Mutations in a nanobody designed against a bacterial EthD domain-containing protein

The target was a bacterial EthD domain-containing protein.

Target sequence: MIKMIFCLRRKPGLTREEFQRYWLEEHAPKVRAAVEKIGMVRYVQSHSHDSAMGAAAARARGTADEYDGVMEGWWESEEQARAAFVANGPDAALMLLDDERRFIDLERSTIFMTREHVIF

Starting nanobody, numbered sequentially along the chain: EVQLVESGGGLVQAGGSLRLFCAASGFALSDFIMAWLRQAPGKRREWVALITSDGETNYADSVKDRFTISRDNAKNTVSLQMNSLKPEDTAIYFCARIEFFLLDLWGQGTQVTVSS

Predicted complex (target, then binder):
């Protein structure tokens, strides 16, 4: 299993609520419609929310400003992801990217690939 | 500097043929999946053909058996041979470099116009 992590910041001019609503209600259905074409086997949205516990944890560590949410997407392997792309072409990926530009500040967001190590 | 530059577009009559070229600089295109995409007026950009680093090819159904993608490693180019052209093939054609689902480099496009 490999996992994509996409840490998102909202576009200037959106409230966090407006950003998270679009992400869940408009963008997520487009991801669901594309899932077989992009070969993704799991998709999760984690929406940031105000929390005294979170704020205290961040202050204690001096961490950078939080994101508005985190997307996690899984593939079985890089080979499986590549095979889906070769079989289906890039149209689903292009559609998703075009939609992301509507609500995500891409230049202030970050994407990286991970491998999970389950401790518990 | 990493670039893709398309060429070979133009005006052609229906039933005719045209060959597009895409020149890569700053990287070896044989290391990547390379693709041709097109965008017709008022429509979304759509995939046309791809070629993998291993030389495997795939095509959109609308162009299958009419178009052929190929690669020239010595010239660091990918090309698209387009035969039996139809008016609905009229579009701006783009060359793209692809890593997984991420189109991370685009050319500026070349116009193909097919007259009836």
């Amino acid at each position: 299993m490999i996992k994509m992590i996409f840490c998102l910041r909202r576009k200037p001019g959106l409230t966090r609520e407006e950003f998270q609503r679009y992400w869940l209600e408009e963008h997520a259905p487009k991801v669901r419609a594309a899932v077989e074409k992009i070969g993704m086997v799991r998709y999760v949205q984690s929406h940031s929310h105000d929390s005294a516990m979170g704020a205290a944890a961040a202050r204690a560590r001096g961490t950078a400003d939080e994101y508005d949410g985190v997307m996690e997407g899984w593939w079985e392997s890089e080979e499986q992801a590549r095979a889906a792309f070769v079989a289906n072409g890039p149209d689903a990926a292009l559609m998703l990217l075009d939609d992301e530009r509507r609500f995500i500040d891409l230049e202030r967001s970050t994407i990286f690939m991970t491998r999970e190590h389950v401790i518990f | 500097e990493v670039q893709l530059v398309e060429s070979g577009g133009g005006l052609v009559q229906a039933g005719g043929s045209l060959r597009l070229f895409c020149a890569a600089s700053g990287f070896a295109l044989s290391d990547f999946i390379m693709a041709w995409l097109r965008q017709a007026p008022g429509k979304r950009r759509e995939w046309v053909a791809l070629i993998t680093s291993d030389g495997e090819t795939n095509y959109a159904d609308s162009v299958k058996d009419r178009f052929t993608i190929s690669r020239d490693n010595a010239k660091n180019t990918v090309s698209l041979q387009m035969n039996s052209l139809k008016p609905e093939d009229t579009a701006i054609y783009f060359c793209a470099r692809i890593e997984f689902f991420l189109l991370d480099l685009w050319g500026q496009g070349t116009q193909v116009t097919v007259s009836s």

All structures and effects reported here were computed predictions rather than measurements.

The first variant, S53→R, replaced a CDR2 serine that hydrogen-bonded to target R82. Predicted binding was unchanged, and the starting design remained the reference. The arginine lay near the like charge of R82, so the tolerance suggested that the original bond contributed little.

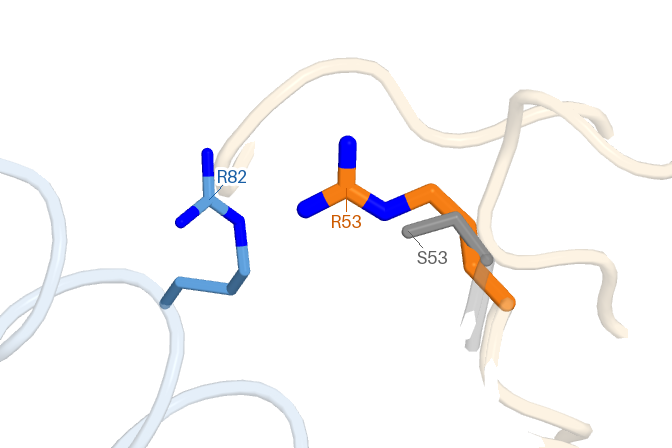
S53→R beside target R82, with the old side chain in gray, the new one in orange and the target in blue. The close-ups each come from a single predicted structure, whose polar contacts are dashed; only those that persist from model to model count as bonds in the text.

L50→V shortened a CDR2 side chain that rested against target V86. Predicted affinity was lower, and the model could not place the binder reliably. The shorter, β-branched valine may have lacked the reach to maintain this hydrophobic contact.

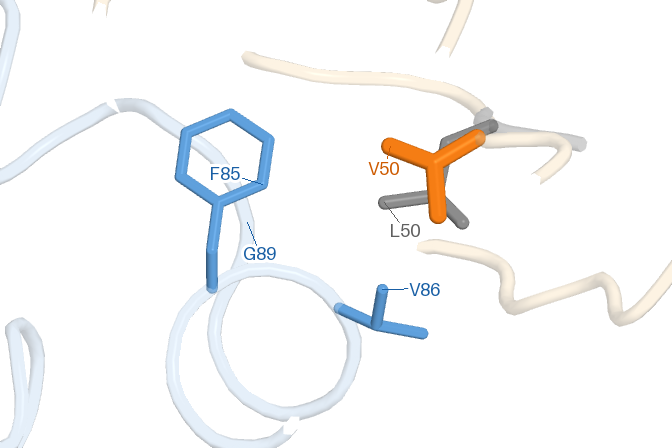
L50→V with target F85, V86 and G89.

F101→T removed a CDR3 ring that contacted target W75, A81 and F85. The mutation was predicted to be neutral. Threonine retained only F85, while binder R44 gained contact with target M95. The large ring therefore appeared dispensable.

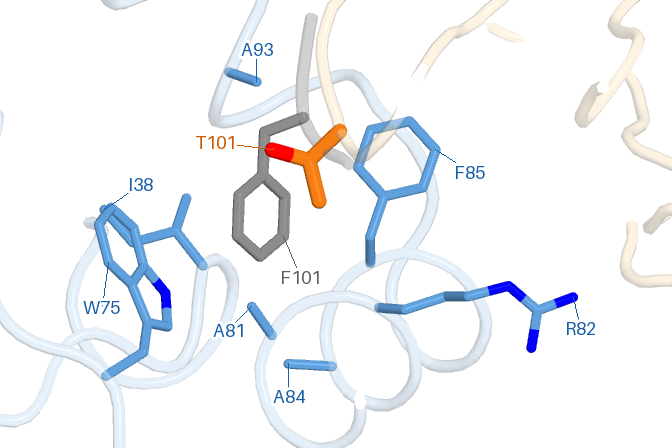
F101→T with nearby target residues, including W75, A81 and F85.

F101→M exchanged the same ring for a flexible, nonpolar chain. Predicted affinity stayed about the same. Methionine preserved the contacts with target W75, A81 and F85, again suggesting that aromatic character was not required.

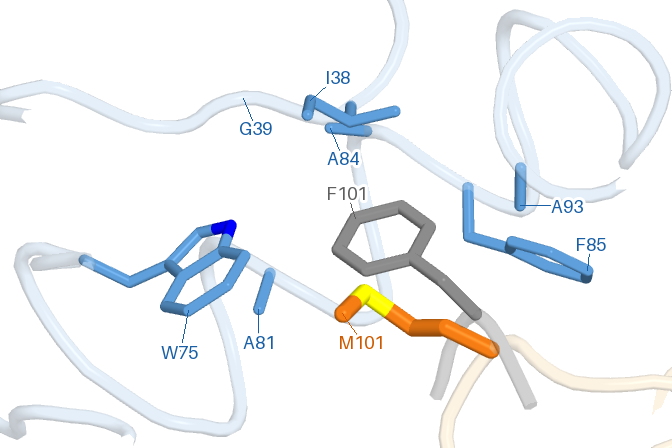
F101→M with nearby target residues, including W75, A81 and F85.

L50→D/S53→R/I98→E/F101→N altered the binder residues facing target V86, R82, F85 and the W75/A81/F85 patch, respectively. Predicted binding was greatly reduced, with no dependable binding mode. Placing carboxylates against nonpolar V86 and F85 was a plausible cause, although the mutations were not separated.

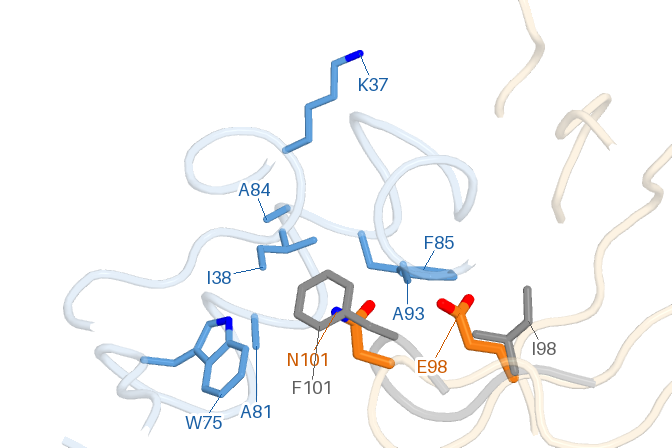
F101→N and I98→E, superimposed on the reference pose, near target W75, A81 and F85.

T52→W enlarged a small CDR2 residue that touched target V86. The result was a predicted loss, and the placement of the binder became uncertain. The indole may have been too bulky for this part of the target helix.

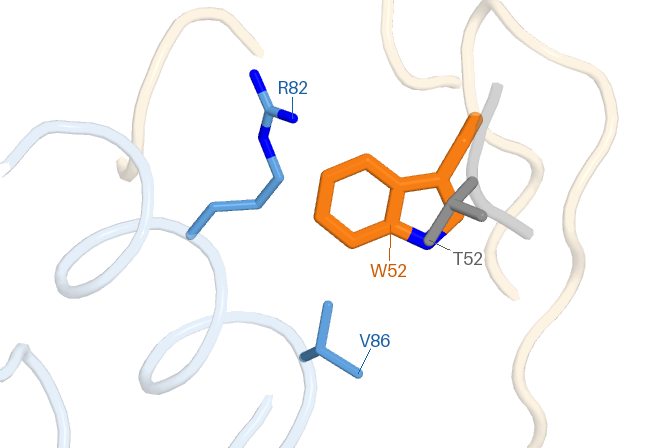
T52→W with target R82 and V86.

In I33→T/L50→F/E56→Y/N58→R, the original I33 lay against target R82, L50 contacted V86, E56 grazed V86, and N58 hydrogen-bonded to the backbone of target V86 and A87. Predicted affinity was lower, and no reliable complex emerged. Crowding around V86 or loss of the asparagine's hydrogen bonds could have been responsible.

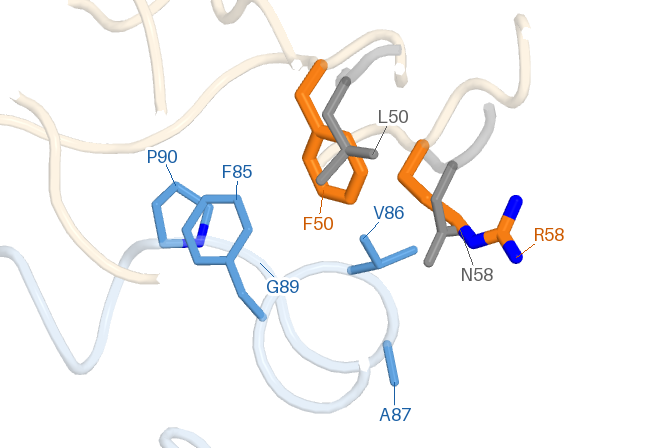
L50→F and N58→R with target F85, V86, A87, G89 and P90.

L50→T/I98→R/F100→Y/F101→N changed the side chains that met target V86, F85, E78 and the W75/A81/F85 patch, respectively. The combination was predicted to be strongly deleterious, and the binder had no well-defined position. Polar groups at binder positions 50 and 98 probably suited the hydrophobic surface poorly, but no single mutation could be blamed.

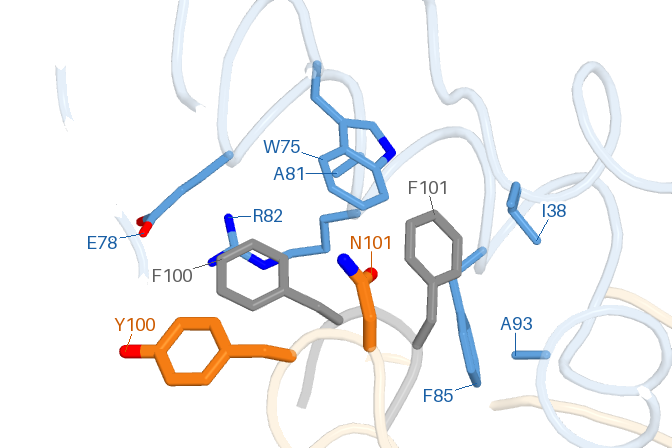
F101→N and F100→Y with nearby target residues, including W75, E78, A81 and F85.

S53→V removed the hydroxyl that bonded to target R82. Predicted binding was essentially unchanged. Valine made no persistent contact with the target, which supported the inference that this hydrogen bond was expendable.

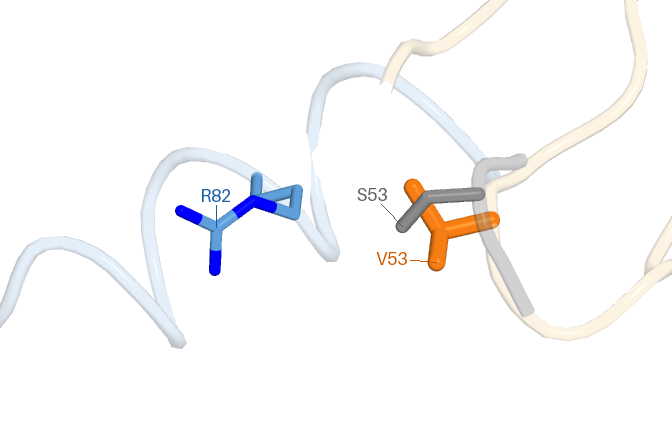
S53→V beside target R82.

L103→Y replaced a CDR3 leucine that lay against target P90 and L94. Predicted binding was improved, and this variant became the reference. The tyrosine contacted target A93 and L94 and hydrogen-bonded to the backbone of P90, while binder W47 lost contact with target G89. The gain probably came from pairing a ring that covered nonpolar surface with a hydroxyl able to reach the backbone.

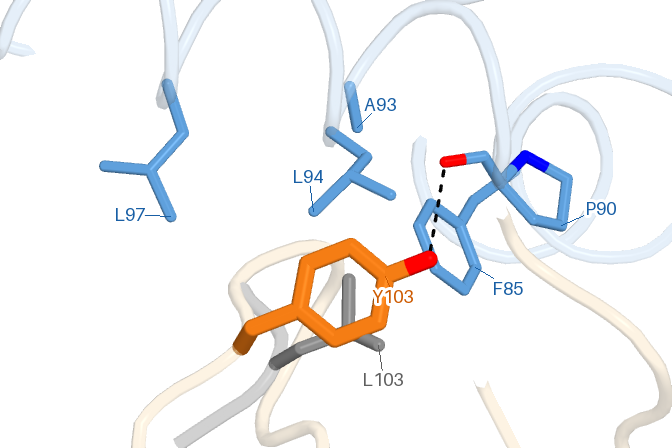
L103→Y with target F85, P90, A93, L94 and L97.

I33→Y/F100→G/F101→Y/Y103→R was made on the new reference. There, I33 touched target F85, F100 met I2, E78 and A81, F101 met M4, W75 and F85, and Y103 engaged P90, A93 and L94. A large predicted loss followed, without a trustworthy pose. Exchanging the tyrosine for a charged chain may have contributed, as may the added bulk in CDR1 or a more flexible CDR3.

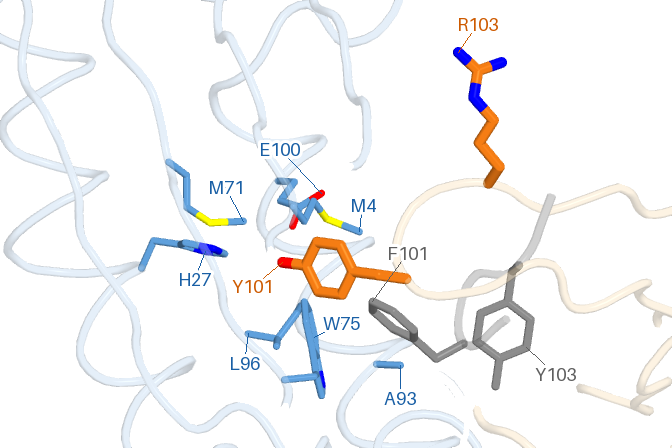
F101→Y and Y103→R, superimposed on the reference pose, near target M4, W75, A93 and L96.

Y103→W on its own replaced the ring that contacted target A93 and L94 and bonded to the P90 backbone. Predicted affinity was lower. Tryptophan touched P90 and L94 but formed no such hydrogen bond. Binder W47 regained target G89, whereas binder L37 and W106 both lost target L94. The larger ring apparently disturbed neighboring contacts without replacing the hydroxyl.

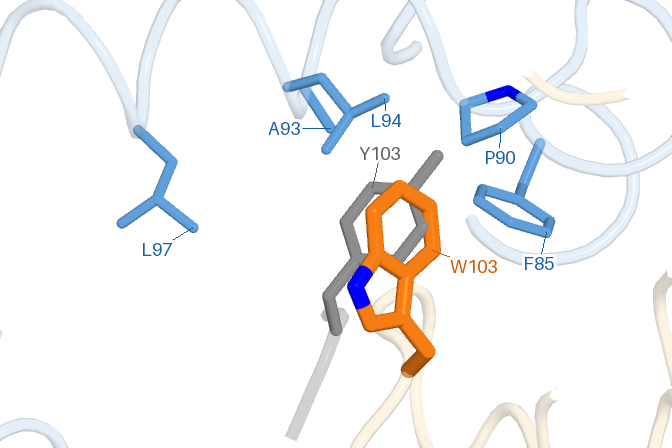
Y103→W with target F85, P90, A93, L94 and L97.

L29→V/I33→D/F100→K/F101→A combined mutations in CDR1 and CDR3. L29 had no stable target contact, I33 touched target F85, F100 met I2, E78 and A81, and F101 met M4, W75 and F85. Predicted affinity was much higher, and the variant became the reference. D33 formed a salt bridge with target R82, A101 fitted against A81 and F85, K100 only brushed E78, and V29 still had no lasting contact.

Elsewhere, binder R44 and R45 formed salt bridges with target D91 and D98, respectively, and binder L102 reached target M4, while binder W106 lost target L94. Charge pairing and a slimmer CDR3 may together have let the binder seat more favorably, but the individual contributions were not resolved.

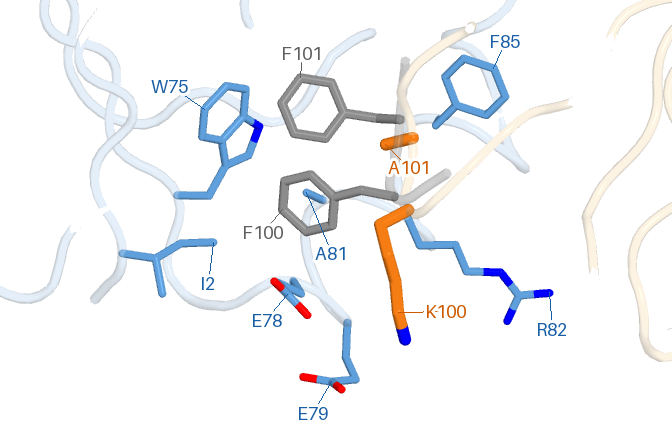
F101→A and F100→K with nearby target residues, including E78, A81, R82 and F85.

D33→H/L50→G/T52→K/A101→D altered the salt bridge to target R82, the side chains against V86, and the alanine facing A81 and F85. Predicted binding was sharply reduced, and the model settled on no credible arrangement. Loss of the charge pair, loss of the leucine and introduction of charges beside nonpolar residues were all possible causes.

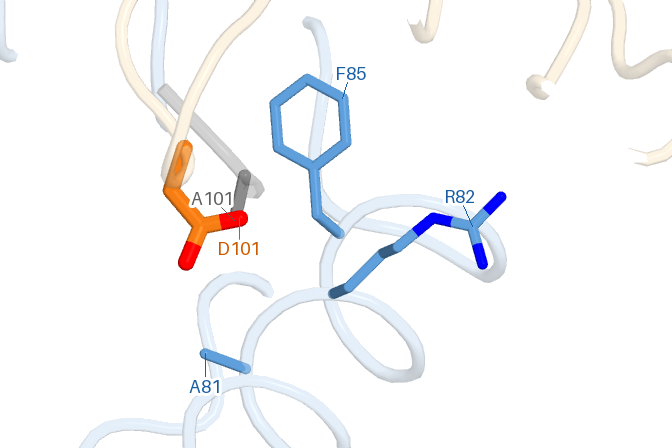
A101→D, superimposed on the reference pose, with target A81, R82 and F85.

I98→F enlarged the CDR3 residue that rested on target F85. This single mutation was predicted to be highly deleterious and left the binder's position unresolved. Because phenylalanine is also hydrophobic, the loss pointed to a requirement for shape, with too little room for a rigid ring.

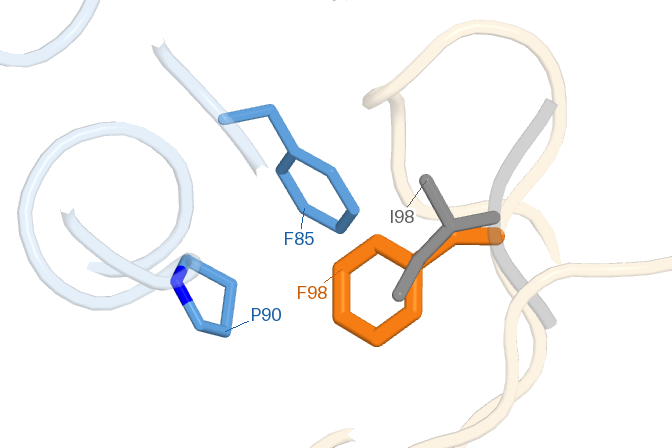
I98→F with target F85 and P90.

K100→P replaced a lysine that made only marginal contact with target E78. Predicted affinity was much lower. Proline just grazed target R82, while binder L102 lost target M4 and binder W106 lost target R101. The lysine's slight contact could hardly explain so large an effect, and proline more likely distorted the CDR3 backbone.

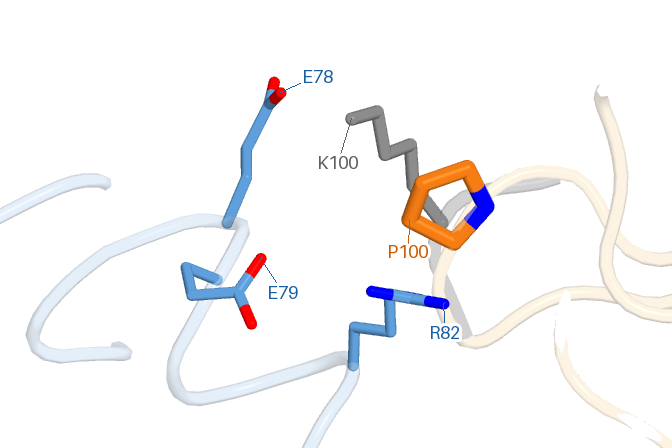
K100→P with target E78, E79 and R82.

The best design carried L29→V/I33→D/F100→K/F101→A/L103→Y. Its predicted affinity was much higher than that of the starting nanobody, and its interface was modelled with confidence.

Final sequence: EVQLVESGGGLVQAGGSLRLFCAASGFAVSDFDMAWLRQAPGKRREWVALITSDGETNYADSVKDRFTISRDNAKNTVSLQMNSLKPEDTAIYFCARIEKALYDLWGQGTQVTVSS

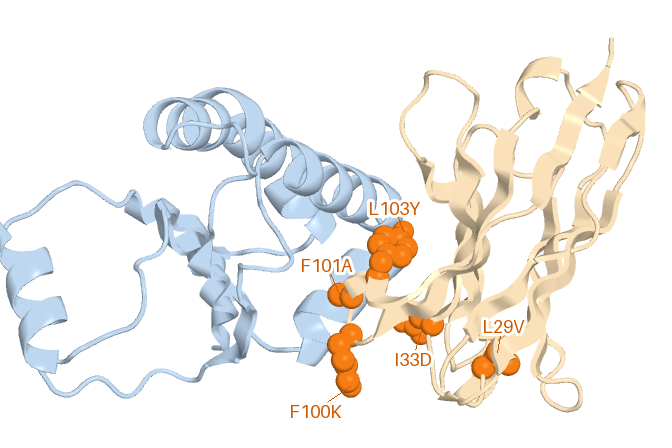
The final complex, with the target in pale blue, the binder in pale orange and the side chains that differ from the start as orange spheres.

Overall, the predictions favored closely fitted side chains along the helical target surface formed by F85, V86, P90, A93 and L94. In the binder, these were leucine at 50 and a small residue at 52 against target V86, isoleucine at 98 against F85, and tyrosine at 103, which combined nonpolar contact with a hydrogen bond to the P90 backbone. Binder N58 and W47 added hydrogen bonds to the same target segment, and framework L37 and W106 extended the contact to target L94 and L97, although none of these was tested alone.

Around this core, the best design paired opposite charges: binder D33 with target R82, R44 with D91, and R45 with D98. Binder position 53 was tolerant, and position 101 did not need a ring, with alanine present in the best design. The predictions disfavored valine at 50, tryptophan at 52 or 103, phenylalanine at 98 and proline at 100. On the weaker evidence of combined mutations, they also argued against charged side chains facing target F85 and V86.